Engineer: The target is a THAP4-like heme-binding beta-barrel domain-containing protein from Actinomycetes, and the binder is a helical miniprotein of 78 residues.

Target sequence: MTGHDTGVDQSGAPGLPEPHPRMRELAFFVGEWDAPGLFHETPFFPRKEVAKRIVATAEERGFWIMVRIEELATVANPFPLSSRYLWGYEPETDAFVADWFAGNGGRAVQRSRGWEGDRLVFEGALTIAGTGFGLRDTFTRTGEDSFHHLGEIHLDGWIPADEQHAVRTNDALLTTP

Starting binder: MRELFREFLDLADEIYGKDSPLRREVIEEVLENLPEMSDEELFEFVPKMYAASYLYNGTPDPELQELMREIKREYRRR

Where is the site?

Analyst: It spans strand residues such as the target's F39, W100, I128 and F133, the loop from E41 to R47, and loops around F79 and N104. All structures and binding outcomes here are computed predictions, not measurements.

Engineer: Take Y54->T, in the binder's third helix. The tyrosine lies against target N104, G105, G106 and I128, with a backbone hydrogen bond to N104. True or false: this design is predicted to outperform the start.

Analyst: True, so it becomes the template, the best design so far, on which mutations are made. Threonine keeps the backbone bond and the I128 contact. Binder K72 gains a bond to the backbone of target G130, while contacts with target E41 are lost. Perhaps the smaller residue lets the binder settle differently.

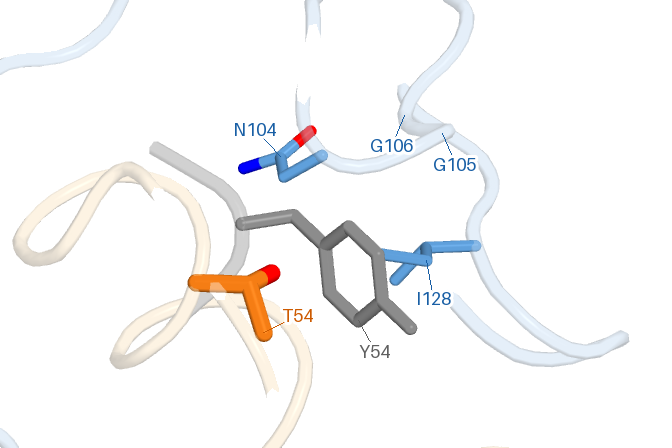
Y54->T is shown with the old side chain gray, the new one orange, and target N104, G105, G106 and I128 blue. These views use one predicted model apiece and draw its polar contacts as dashes; the text goes by what most predictions agree on, which may be fewer bonds.

Engineer: Binder Y56, in the same helix, touches target F39, F45, P46 and K48. It hydrogen-bonds to the P46 backbone, and its own backbone bonds to K48. Is Y56->G expected to increase affinity?

Analyst: No, a large decrease is expected, and no reliable binding pose emerges. Glycine probably leaves empty the space that the ring fills.

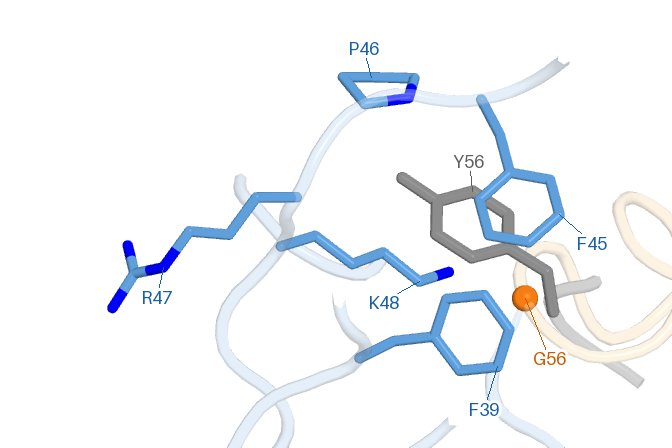
Y56->G is shown with target F39, F45, P46, R47 and K48.

Engineer: Binder D19 in helix 1 only grazes target F79, and R23 in helix 2 hardly reaches target P46. How do you rate D19->E/R23->V?

Analyst: Strongly beneficial, by prediction, and both join the template. The pose shifts: E19 meets target P46, V23 rests on target F44 and F45, and binder S20 regains a hydrogen bond to target E41. Valine plausibly suits those aromatic rings better than charged arginine, but neither mutation can be credited alone.

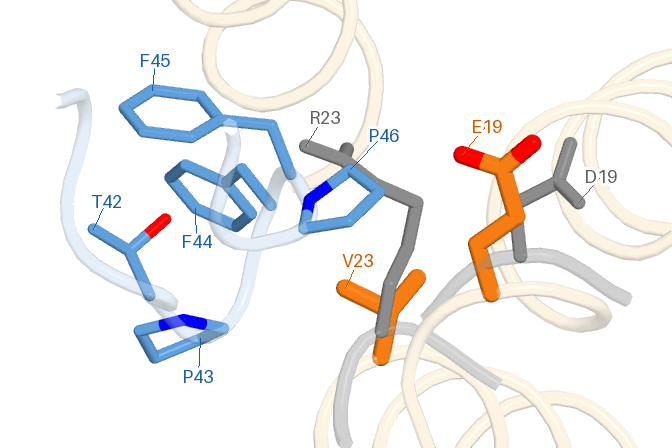
D19->E/R23->V is shown with target T42 through P46, the old binder laid onto the new pose.

Engineer: Binder N57, in the loop after helix 3, hydrogen-bonds to target K48 and touches target F79. Is N57->S predicted to bind worse than the template?

Analyst: Yes, worse. Serine makes a backbone bond to target N104 but loses both earlier contacts, probably because it is too short.

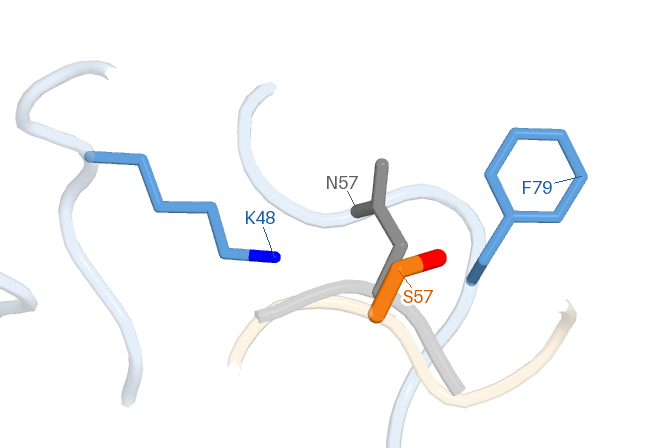
N57->S is shown with target K48 and F79.

Engineer: Y56->W enlarges the binder ring that sits among target F39, F45, P46 and K48. True or false: it is predicted to beat the template.

Analyst: False, it is expected to underperform. Tryptophan retains tyrosine's contacts, but neighboring binder N57 loses its bond to target K48. The extra bulk may nudge that loop out of position.

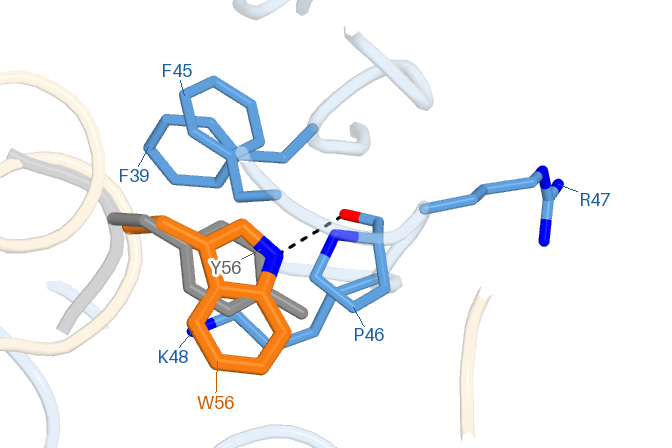
Y56->W is shown with target F39 and F45 through K48.

Engineer: Binder A51 in helix 3 touches target I128 and T131, while Y56 lies against target F39, F45, P46 and K48. Is A51->S/Y56->D expected to raise affinity?

Analyst: No, a large drop is expected, and the binder cannot be placed with confidence. Putting a charge among aromatic rings is a likely cause, though the serine may contribute.

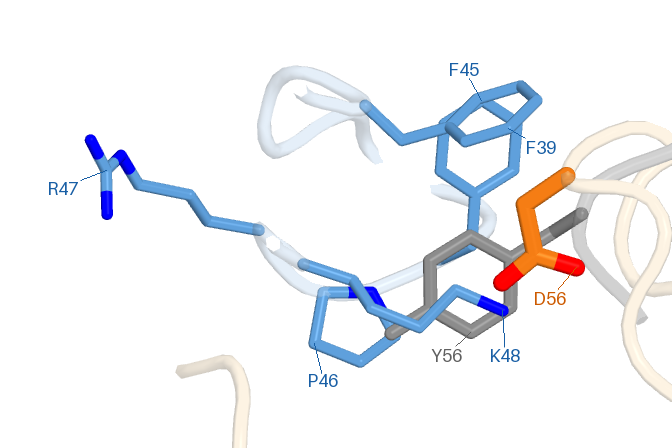
Y56->D is shown with target F39 and F45 through K48.

Engineer: The binder's own F45, in helix 3, rests against target F44. Rate F45->M.

Analyst: Most likely harmful to predicted binding. Methionine finds no lasting contact, and binder K48 also leaves target F44. A flexible chain seems a poor substitute for ring-against-ring packing.

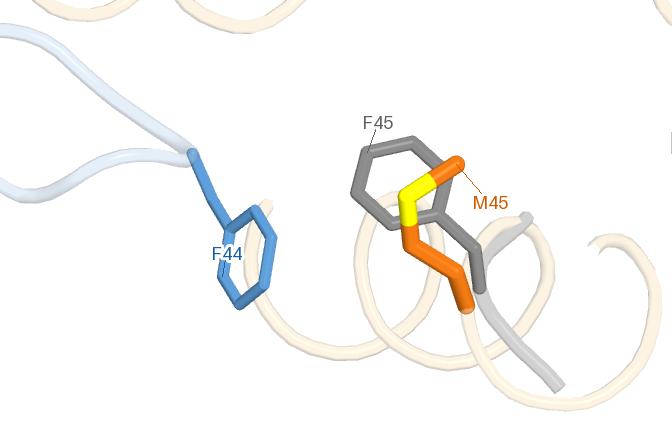
Binder F45->M is shown with target F44.

Engineer: Y56->I/K72->H replaces the binder's ring beside target F39 and F45, and a helix 4 lysine bonded to the backbone of target A129. Is its predicted binding worse than the template's?

Analyst: Yes, far worse, with no dependable pose. Isoleucine is hydrophobic but lacks tyrosine's reach and hydroxyl, so hydrophobicity alone may not suffice. The histidine's share cannot be separated out.

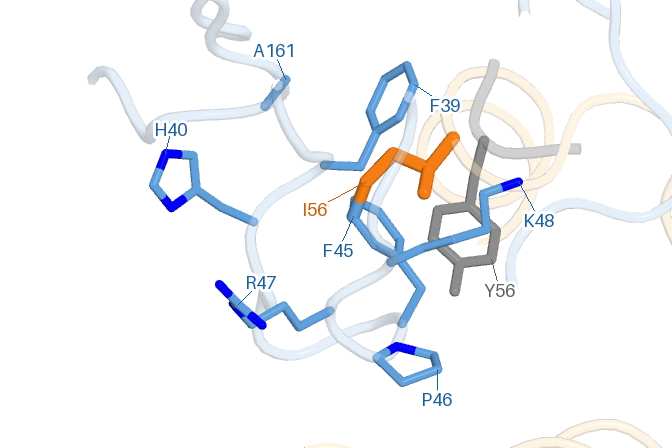
Y56->I is shown with target residues including F39, H40, F45, P46 and K48.

Engineer: Binder S20, in the first loop, bonds to target E41 and touches P46. Binder L22 in helix 2 contacts target E41, T42 and P43. True or false: S20->K/L22->M is expected to outperform the template.

Analyst: False, it is predicted to fall far short. The pose is too uncertain to read contacts from. Lysine might seem a natural partner for glutamate, but this turn may need a small residue, or methionine may fit less well than leucine.

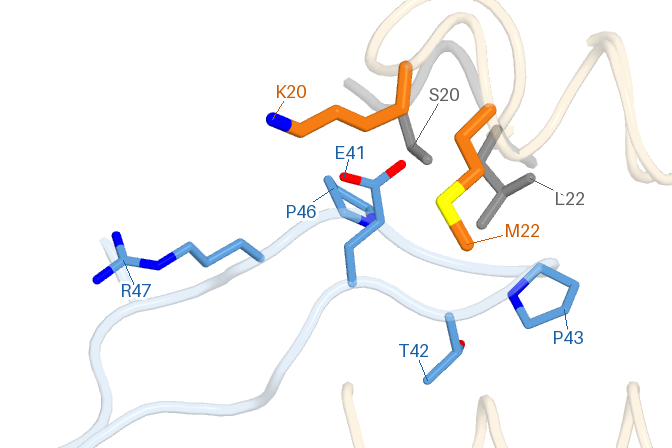
S20->K/L22->M is shown with target E41, T42, P43, P46 and R47.

Engineer: Y56->G comes up again, now on the template carrying E19 and V23, where the tyrosine still contacts target F39, F45, P46 and K48. Is an affinity increase expected?

Analyst: No, again a large decrease is expected. This time there is a pose, in which glycine keeps only the backbone bond to target K48, and binder N57 loses its bond to that lysine. The ring appears to supply packing and support its neighbor.

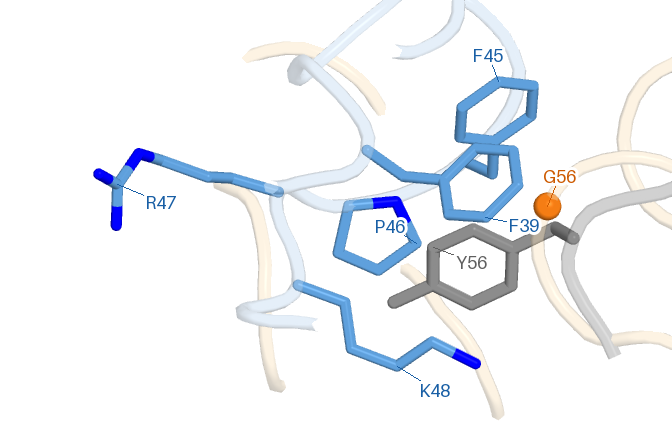
Y56->G is shown with target F39 and F45 through K48.

Engineer: Binder S53 in helix 3 has no consistent target contact in the template. How would you rate S53->Q?

Analyst: Beneficial, the prediction says, and it is carried into the template. Glutamine lies against target F44 and hydrogen-bonds to its backbone, probably spanning a gap that serine cannot. Binder K48 trades target F44 for L155, and binder A51 and T54 regain target F133 and I128, respectively.

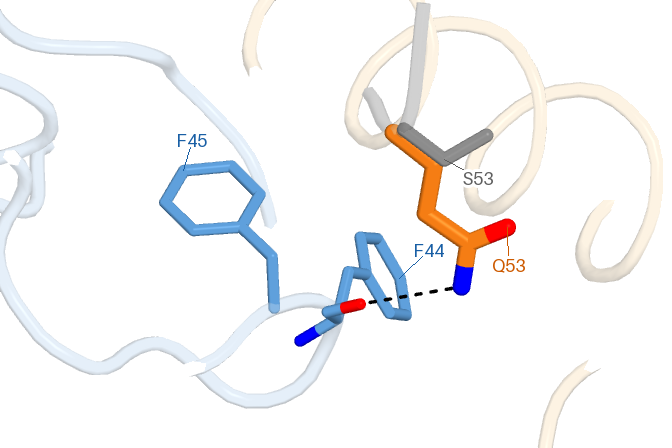
S53->Q is shown with target F44 and F45.

Engineer: Binder E19 touches target P46, and binder N57 still engages target K48 and F79. Is E19->Q/N57->I a worse binder than the new template?

Analyst: Yes, it is predicted to be much worse. Q19 moves to target F79, which I57 only brushes. The bond from position 57 to target K48 is gone, as is binder S20's to target E41. Isoleucine's side chain cannot hydrogen-bond, which fits the serine result at 57, but either mutation could contribute.

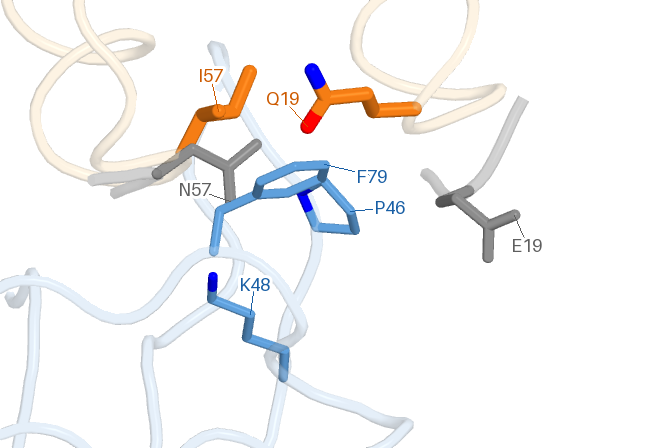
E19->Q/N57->I is shown with target P46, K48 and F79.

Engineer: Binder A52 in helix 3 nestles among target F44, F45 and F133, and E19 meets target P46. True or false: E19->K/A52->D is predicted to outperform the template.

Analyst: False, it is expected to do far worse, and no trustworthy pose appears. Burying aspartate among phenylalanines is probably costly, although the charge reversal at 19 may also matter.

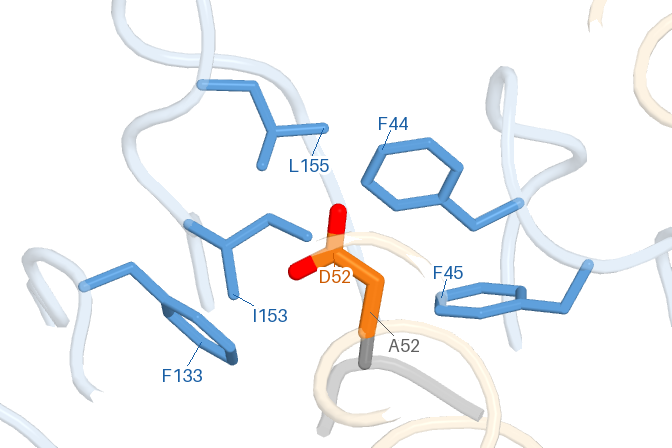
A52->D is shown with target F44, F45, F133, I153 and L155, the variant laid onto the earlier design's pose.

Engineer: Binder T59, in the loop after helix 3, leans on target F79. Is T59->V expected to increase affinity?

Analyst: No, essentially no change is expected, so the template keeps threonine. The similarly shaped valine also touches F79, suggesting that the hydroxyl matters little.

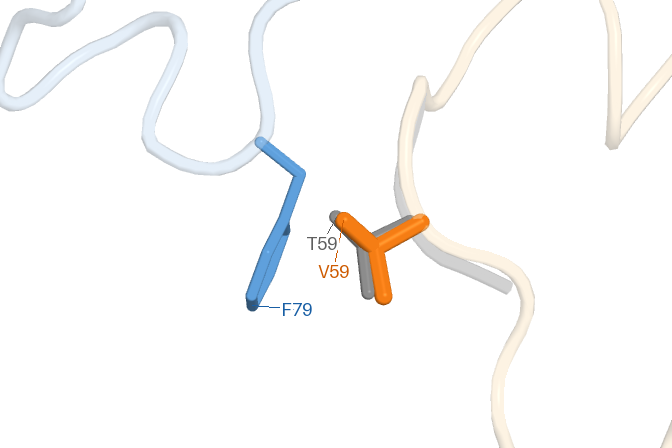
T59->V is shown with target F79.

Engineer: Binder Y16 in helix 1 touches target P46, as does S20, which also bonds to target E41. Rate Y16->N/S20->N.

Analyst: Very harmful to predicted binding, most likely. Neither asparagine holds a contact, binder E19 loses target P46, and binder L22 loses target E41 and T42. This region seems to loosen from the target loop, though the blame cannot be divided.

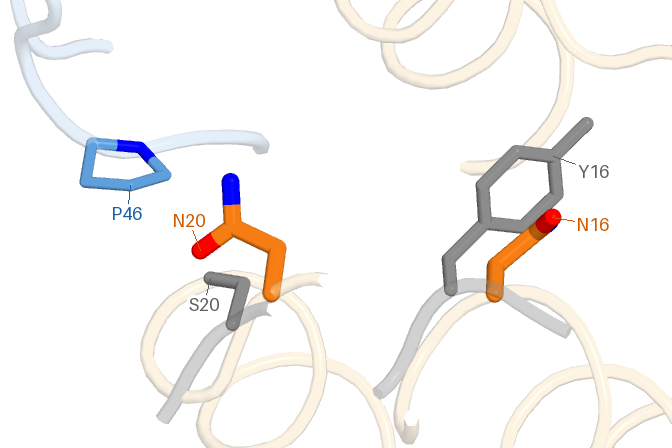
Y16->N/S20->N is shown with target P46, the old binder laid onto the new pose.

Engineer: Which design is best overall?

Analyst: The one carrying D19->E/R23->V/S53->Q/Y54->T. It is predicted to bind far better than the start, with a confidently modelled interface.

Its sequence is: MRELFREFLDLADEIYGKESPLVREVIEEVLENLPEMSDEELFEFVPKMYAAQTLYNGTPDPELQELMREIKREYRRR

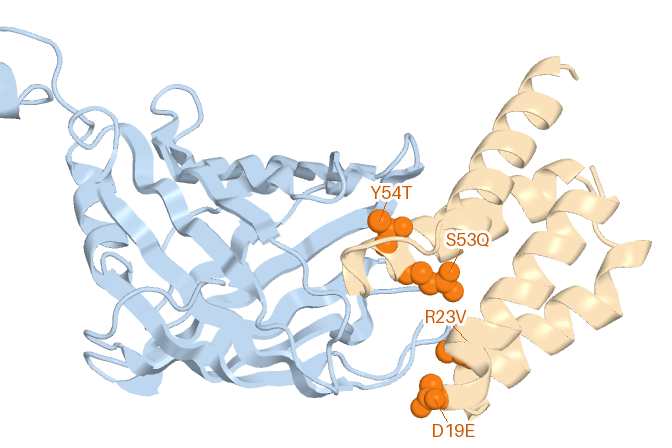
The whole final complex is shown with the target pale blue, the binder pale orange, and side chains that differ from the start as orange spheres.

Engineer: What does this target want from a binder?

Analyst: The predictions favor a close fit around the target's loop from E41 to P46, with binder helix 3 also covering the nearby strands. On that helix they favor tyrosine at 56, offering both a ring and a hydrogen bond, phenylalanine over methionine at 45, threonine over tyrosine at 54, and glutamine at 53 to reach the target's backbone. Binder A51, A52 and L55 supply nonpolar packing. In the following loop, asparagine is preferred at 57 beside target K48, while 59 accepts threonine or valine.

Across the target loop, the predictions favor binder E19 and V23 as a pair, with Y16, S20 and L22 retained. They disfavor removing or enlarging the ring at 56 and shortening the side chain at 57. Aspartate at 52 or 56 and larger residues at 20 also look best avoided, though that evidence comes only from paired mutations.